Biochemist: The site centres on a phenylalanine projecting from a helix of the target, a response regulator receiver protein from Methanoregula.

The target reads: MIPILYVDDDPGLLEICTLFFERTGEIEIDTASSVYEANKKMSSHSYECIIADYQMPGMNGIQFLQELRSRGNMTPFILFTSYNDDDSIKEAAYRRGAFSVVGKNSAEKNTIRTLIRTVYWAVLYDKDSKRSECLDPDTHQVRQEDNYERNRKDIDREPVRSEI

The starting minibinder reads: SERAVEGQLALLRRLTGGARAPKAERVFRVVLALMQKRQRGTITPEEQGYLELLREYFPMEYRFARIAANN

Co-folded model of the target and the binder:
Amino acid sequence: MIPILYVDDDPGLLEICTLFFERTGEIEIDTASSVYEANKKMSSHSYECIIADYQMPGMNGIQFLQELRSRGNMTPFILFTSYNDDDSIKEAAYRRGAFSVVGKNSAEKNTIRTLIRTVYWAVLYDKDSKRSECLDPDTHQVRQEDNYERNRKDIDREPVRSEI
Amino acid sequence: SERAVEGQLALLRRLTGGARAPKAERVFRVVLALMQKRQRGTITPEEQGYLELLREYFPMEYRFARIAANN
Repeated sequence: MIPILYVDDDPGLLEICTLFFERTGEIEIDTASSVYEANKKMSSHSYECIIADYQMPGMNGIQFLQELRSRGNMTPFILFTSYNDDDSIKEAAYRRGAFSVVGKNSAEKNTIRTLIRTVYWAVLYDKDSKRSECLDPDTHQVRQEDNYERNRKDIDREPVRSEI
Repeated sequence: SERAVEGQLALLRRLTGGARAPKAERVFRVVLALMQKRQRGTITPEEQGYLELLREYFPMEYRFARIAANN
């Protein structure tokens, strides 16, 4: 089971995403309605991926990301936002270490499927990086910059439809 | 109507039975809420997309909610 945290102040969307993530049978999703709740949950639970909305009261999703990174928390982070057409928001998210920015735009009718696929890639990428770093410093293998190419966000994940 | 909702939910619970009934009820309620937003004209394009996805992946619960929403 892959433990993830999804932070969004829209309770309807929290529930919808929970239903689809749970349907995979592989992802254990916790939700939080604010950064405050998210921080409380992270103090007592470990997550392999964090998803956050951009527009939230108090602290927005990019400020949340910046706070996490300033504490040394390198958990893969996905910004899930209606502002995915705003290049400055995307640039700010990536600059602060976001794994991906995924749009909530319904024109892509598969936004939740894309979100789930992106979680799998983020977790896989993170595990490959950590495993390579921990395997053997004396193996003389090139550290896993080449694995980044295999984890590109555009690569189609195995049967996402069957996992929803 | 509340009566239609309760009737459809009771039928859904019997059909799914056991451990699956609580999840089926959650799906039913989510779909119903989105359909009611559509009836009121407050559904967003994003929510309409979610409703279409729910129809594809939870077709039984979707059908029960549609009947409840239309009655």

How do they meet?

Structural biologist: Every structure and binding effect here is predicted, and none is measured. The binder's third helix and the following loop cover that phenylalanine, the target's Phe20. Its second helix lies over the target's Ile16 and Leu19, with acidic Glu15 and Glu22 alongside.

Biochemist: The first trial changes the binder's arginine 26 to histidine, leucine 34 to methionine and tyrosine 57 to aspartate. What happens?

Structural biologist: Predicted affinity is much lower, and no reliable complex emerges. Originally, Arg26 forms salt bridges with the target's Glu15 and Glu22, Leu34 grazes its Ile16, and Tyr57 rests on its Phe20 and Arg23. No single mutation can be blamed.

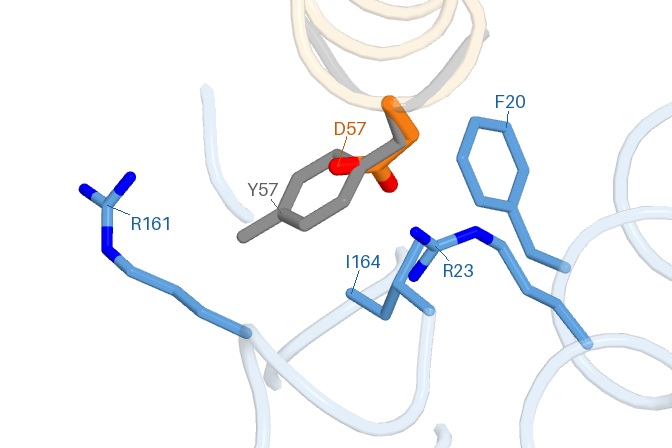
Tyrosine 57 to aspartate near Phe20 and Arg23, with the old side chain gray, the new orange and target residues blue. Only one of the repeated predictions is pictured each time, with dashes for its possible hydrogen bonds; the text counts only contacts that most of the models share.

Biochemist: What about tyrosine 57 to methionine alone, in the third helix?

Structural biologist: Predicted affinity is lower. Methionine still meets the target's Phe20 and Arg23, and adds a backbone hydrogen bond to Arg23, so the contacts don't explain the drop.

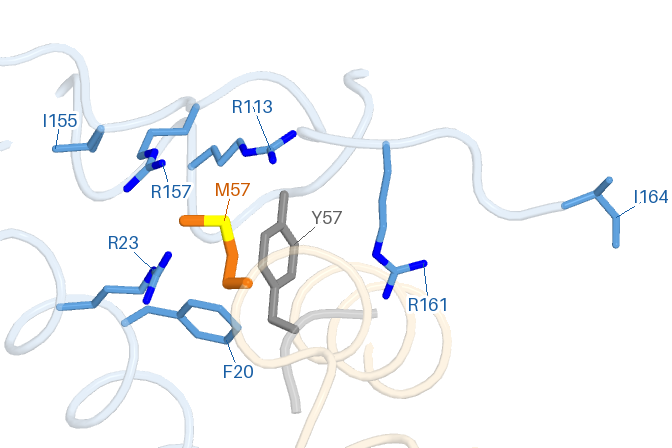
Tyrosine 57 to methionine near the target's Phe20, Arg23 and Arg113.

Biochemist: And leucine 54 to glutamine, one turn earlier?

Structural biologist: Predicted affinity is far lower, with no dependable placement of the binder. Leucine lies against the target's Phe20, and a polar amide probably suits that greasy ring poorly.

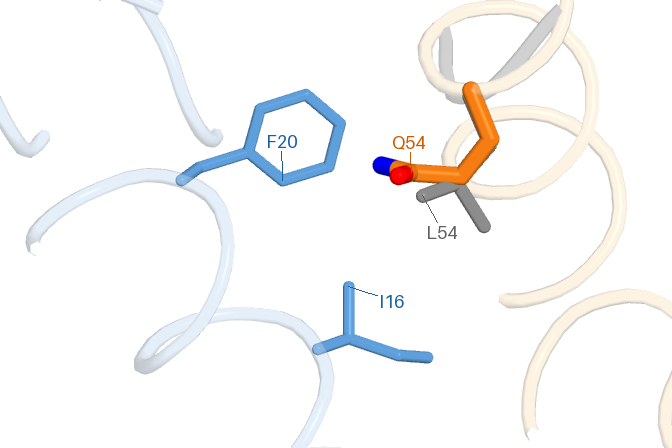
Leucine 54 to glutamine near the target's Ile16 and Phe20.

Biochemist: Take arginine 26 to asparagine, proline 45 to serine and tyrosine 57 to isoleucine.

Structural biologist: Again predicted affinity is much lower, and the docking is uncertain. Pro45 only brushes the target's Ser106, so losing Arg26's charge or Tyr57's ring seems the likelier cause.

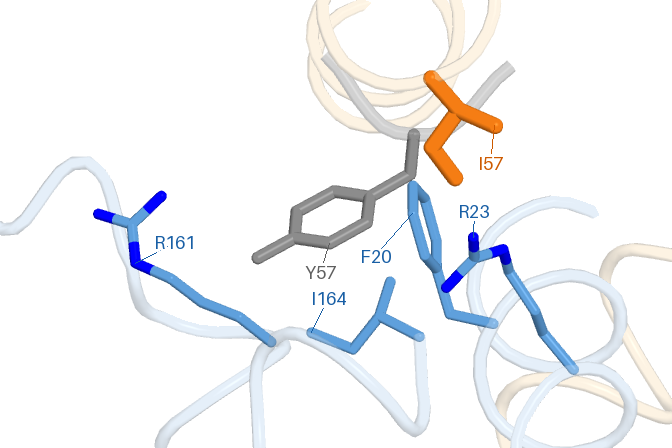
Tyrosine 57 to isoleucine near the target's Phe20 and Arg23.

Biochemist: How does lysine 23 to tyrosine fare, in the second helix?

Structural biologist: Predicted affinity is higher, making this the best design so far. The lysine hardly reaches the target's Leu19, Glu22 and Arg23. Tyrosine settles against Leu19 and hydrogen-bonds to its backbone, apparently profiting from both ring and hydroxyl.

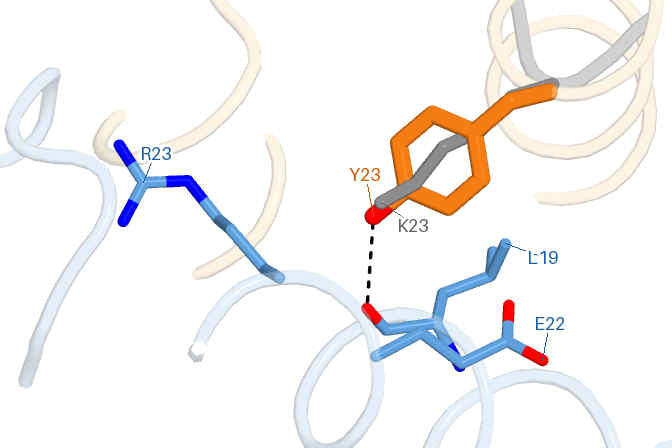
Lysine 23 to tyrosine near the target's Leu19, Glu22 and Arg23.

Biochemist: With Tyr23 kept, what does glutamate 56 to phenylalanine do?

Structural biologist: It leaves predicted affinity much lower. Neither side chain at this third-helix position touches the target consistently, so direct contacts offer no explanation.

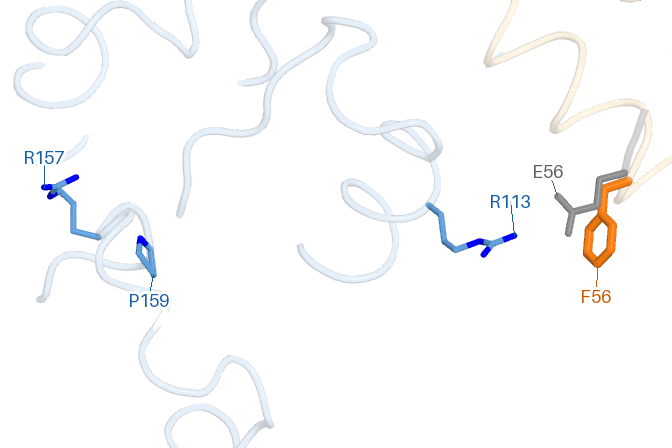
Glutamate 56 to phenylalanine near the target's Arg113.

Biochemist: And glutamate 46 to glutamine, early in that helix?

Structural biologist: Predicted affinity is essentially unchanged, and the mutation isn't kept. Both residues lean on Asn105 in a target loop, suggesting the charge matters little.

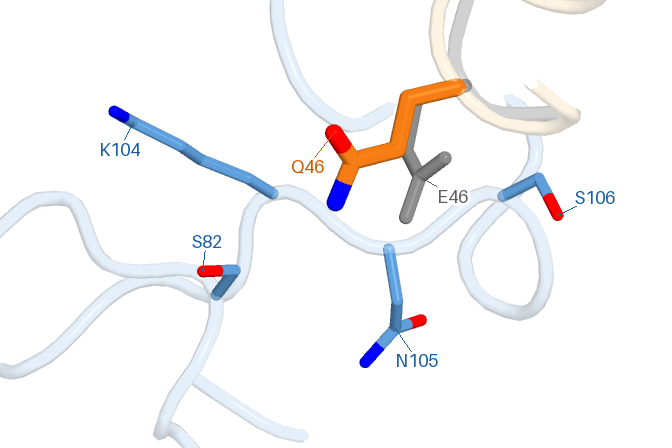
Glutamate 46 to glutamine near the target's Lys104, Asn105 and Ser106.

Biochemist: Suppose we combine leucine 53 to lysine, tyrosine 57 to tryptophan and phenylalanine 58 to glutamate.

Structural biologist: Predicted affinity is far lower, without a credible binding arrangement. All three original residues touch the target's Phe20, and bringing two charges to that ring is plausibly costly.

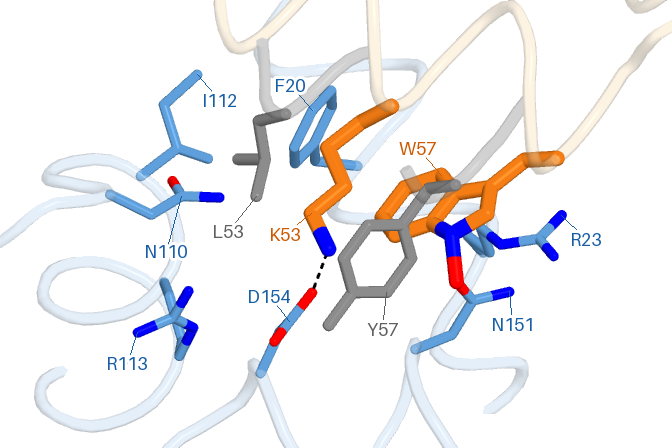
Tyrosine 57 to tryptophan and leucine 53 to lysine near the target's Phe20 and Arg23.

Biochemist: What about glutamate 46 to glutamine, leucine 53 to alanine and tyrosine 57 to aspartate?

Structural biologist: Predicted affinity is higher, and all three join the best design so far. Ala53 still touches the target's Phe20. Asp57 keeps the contacts with Phe20 and Arg23, adding a backbone hydrogen bond to Arg23 and a salt bridge to the target's Arg113.

Gln46 only skims the target's loop, but Pro45 gains a backbone hydrogen bond to Ala107 there. The binder's Tyr50 and Glu52 also reach the target's Thr111 and Lys109, respectively. Smaller side chains may let the helix sit closer, though the credit can't be divided.

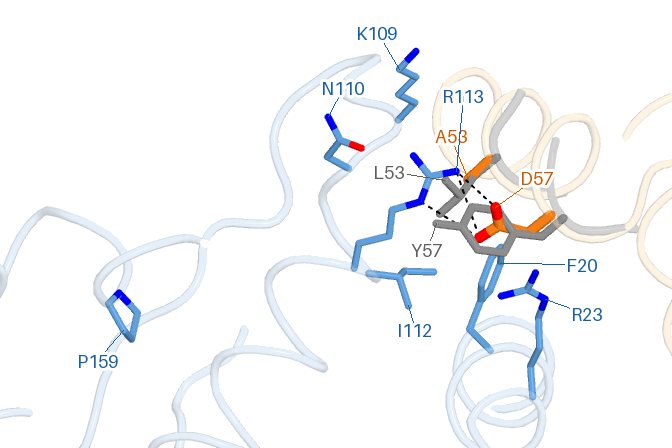
Tyrosine 57 to aspartate and leucine 53 to alanine near the target's Phe20, Arg23 and Arg113.

Biochemist: How about methionine 60 to arginine, in the fourth helix?

Structural biologist: Predicted affinity is higher, so Arg60 is carried forward. Neither residue has a lasting contact with the target, which leaves the gain unexplained.

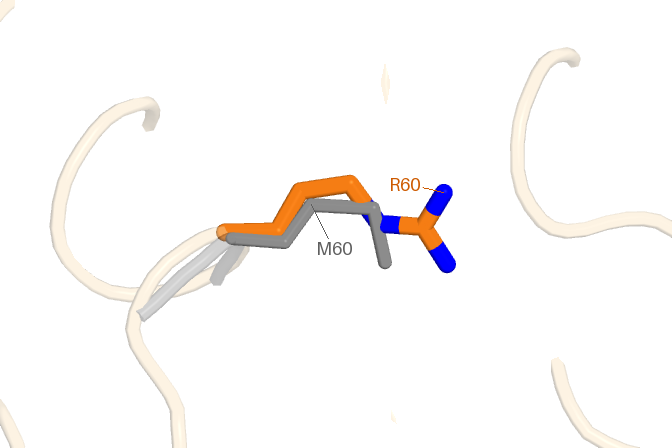
Methionine 60 to arginine, with no target residue close enough to draw.

Biochemist: Now glutamine 46 to aspartate, leucine 54 to alanine and phenylalanine 58 to asparagine?

Structural biologist: Predicted affinity is much lower, and the binder finds no convincing position. In the best design so far, Gln46 meets the target's Asn105, while Leu54 and Phe58 cover its Phe20. Stripping that cover is a likely cause.

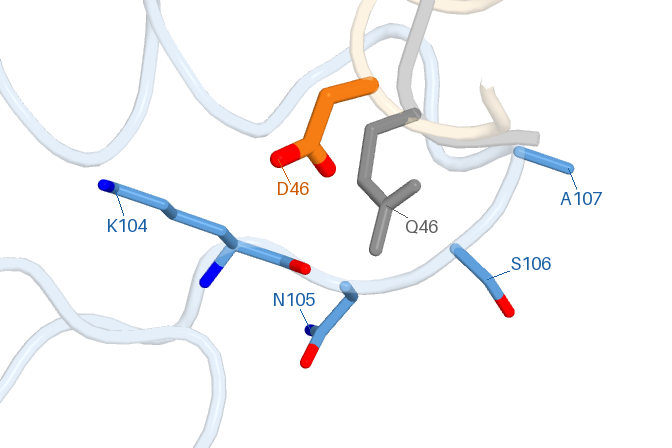
Glutamine 46 to aspartate near the target's Lys104, Asn105 and Ser106.

Biochemist: And valine 30 to serine, leucine 34 to tyrosine and phenylalanine 58 to glutamine?

Structural biologist: These also make predicted affinity far lower, with no trustworthy complex. Val30, in the second helix, sits on the target's Ile16 and Leu19, and Leu34 lies at the fringe. Turning both Val30 and Phe58 polar probably weakens the hydrophobic interface.

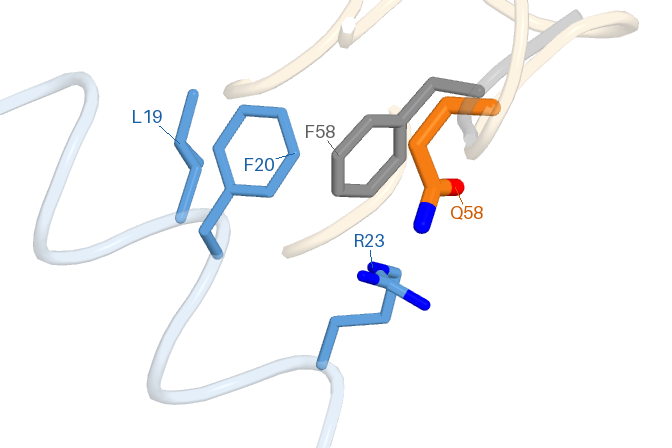
Phenylalanine 58 to glutamine near the target's Leu19, Phe20 and Arg23.

Biochemist: What follows from tyrosine 23 to aspartate?

Structural biologist: A much lower predicted affinity. The packing and hydrogen bond with the target's Leu19 vanish, and aspartate makes no steady contact in return. The target's nearby Glu22 may also repel it.

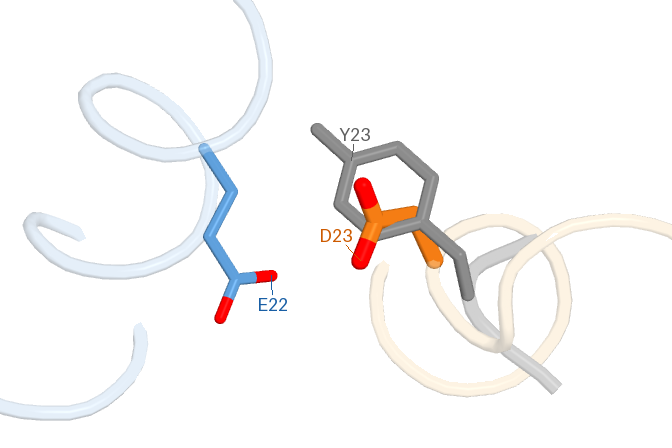
Tyrosine 23 to aspartate near the target's Glu22.

Biochemist: Consider arginine 26 to serine, glutamine 46 to serine and glutamate 52 to leucine.

Structural biologist: Predicted affinity is far lower. Ser26 loses the salt bridges to the target's Glu15 and Glu22, and Leu52 scarcely touches its Lys109. Ser46 hydrogen-bonds to the backbone of the target's Lys104, which apparently cannot compensate.

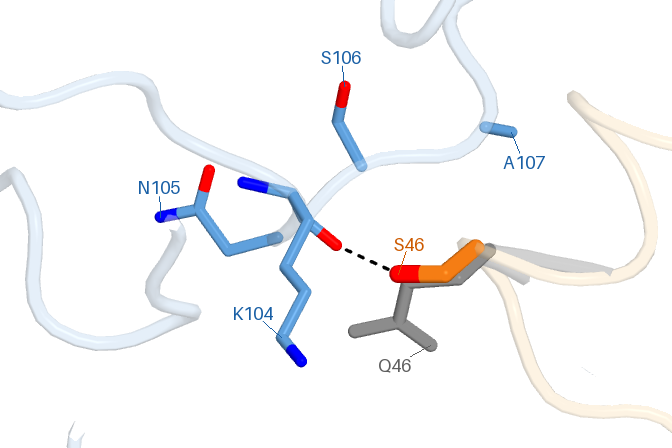
Glutamine 46 to serine near the target's Lys104, Asn105 and Ser106.

Biochemist: What does aspartate 57 to methionine do?

Structural biologist: Here predicted affinity is much lower. Methionine preserves the packing on the target's Phe20 and Arg23 and the backbone hydrogen bond, but loses the salt bridge to Arg113. That points to the negative charge as aspartate's advantage in this design.

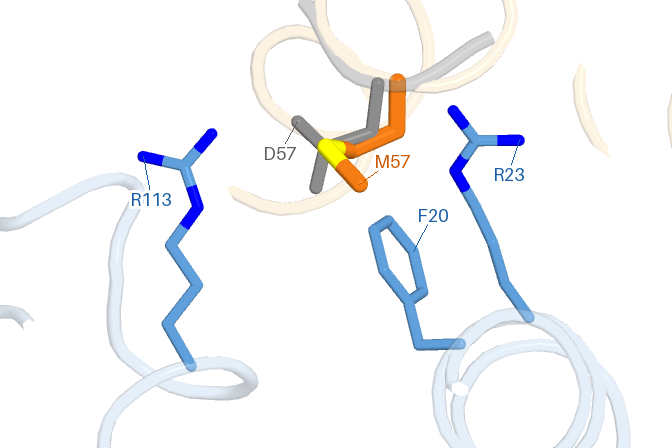
Aspartate 57 to methionine near the target's Phe20, Arg23 and Arg113.

Biochemist: And phenylalanine 58 to glutamate, in the loop after the third helix?

Structural biologist: Predicted affinity is far lower, and the binding geometry becomes uncertain. Phenylalanine spans the target's Leu19, Phe20 and Arg23. This spot seems to need hydrophobic bulk, even with an arginine nearby.

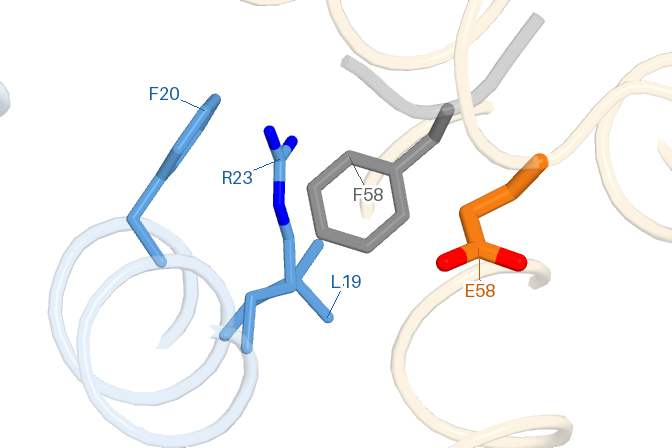
Phenylalanine 58 to glutamate near the target's Leu19, Phe20 and Arg23.

Biochemist: How does tyrosine 50 to valine turn out?

Structural biologist: With much lower predicted affinity. From the third helix, tyrosine reaches the target's Leu13, Ile16, Thr111 and Ile112. Valine keeps only Ile16 and is presumably too short, even though the binder's Tyr23 picks up the target's Glu22.

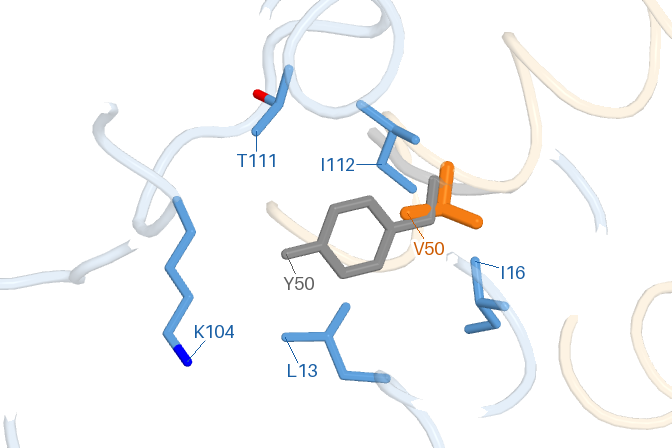
Tyrosine 50 to valine near the target's Leu13, Ile16, Thr111 and Ile112.

Biochemist: What about glycine 49 to phenylalanine, glutamate 52 to histidine and alanine 53 to valine?

Structural biologist: Predicted affinity is far lower. Where glycine just skirts the target's loop, Phe49 presses on its Ser106. Val53 keeps the target's Phe20 and adds Asn110, but His52 lets go of Lys109. The binder's Arg26, Tyr50 and Glu56 lose the target's Glu15, Thr111 and Lys109, respectively, so the added bulk may displace the binder.

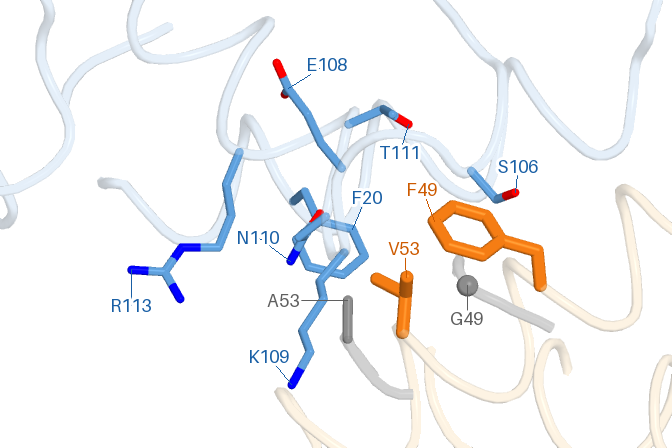
Glycine 49 to phenylalanine and alanine 53 to valine near the target's Phe20, Ser106 and Asn110.

Biochemist: And tyrosine 23 to valine, alanine 53 to glutamate and phenylalanine 58 to asparagine?

Structural biologist: Predicted affinity is much lower, with no well-defined complex. The mutations remove both rings from the target's Leu19 and bring a charge toward its Phe20, and any of them could contribute.

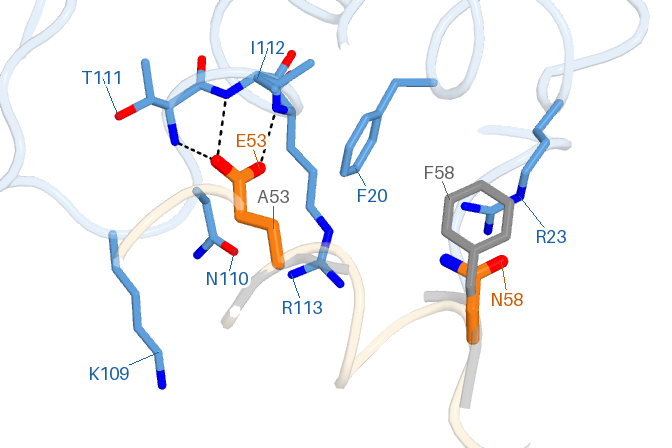
Alanine 53 to glutamate and phenylalanine 58 to asparagine near the target's Phe20 and Arg23.

Biochemist: Which design comes out best overall?

Structural biologist: The one carrying Tyr23, Gln46, Ala53, Asp57 and Arg60. Its interface is confidently modelled, and its predicted affinity is far higher than the starting design's.

Its sequence is: SERAVEGQLALLRRLTGGARAPYAERVFRVVLALMQKRQRGTITPQEQGYLEALREDFPREYRFARIAANN

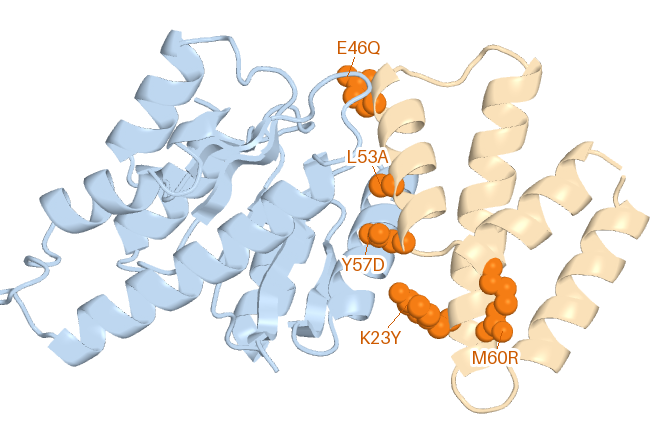
The final complex, with the target pale blue, the binder pale orange and side chains that differ from the start as orange spheres.

Biochemist: So what does this target want from a binder?

Structural biologist: The predictions favor hydrophobic cover with matching charges around it. The binder's Leu54 and Phe58 cover the target's Phe20, Val27 and Val30 rest on its Leu19, and Tyr50 stretches to its Leu13, Ile16 and Ile112. Tyr23 adds a ring and a hydrogen bond at the target's Leu19.

At the edges, Arg26 pairs with the target's Glu15 and Glu22, while Glu56 and Asp57 pair with its Arg113, and Glu56 also with Lys109. Arg60 is favored for unclear reasons.

The predictions argue against polar replacements at binder positions 54 and 58, a short side chain at 50, aspartate at 23, and giving up the acids at 56 and 57. Keeping Arg26 and small residues at 49 and 53 also looks preferable, though that evidence comes only from combined mutations.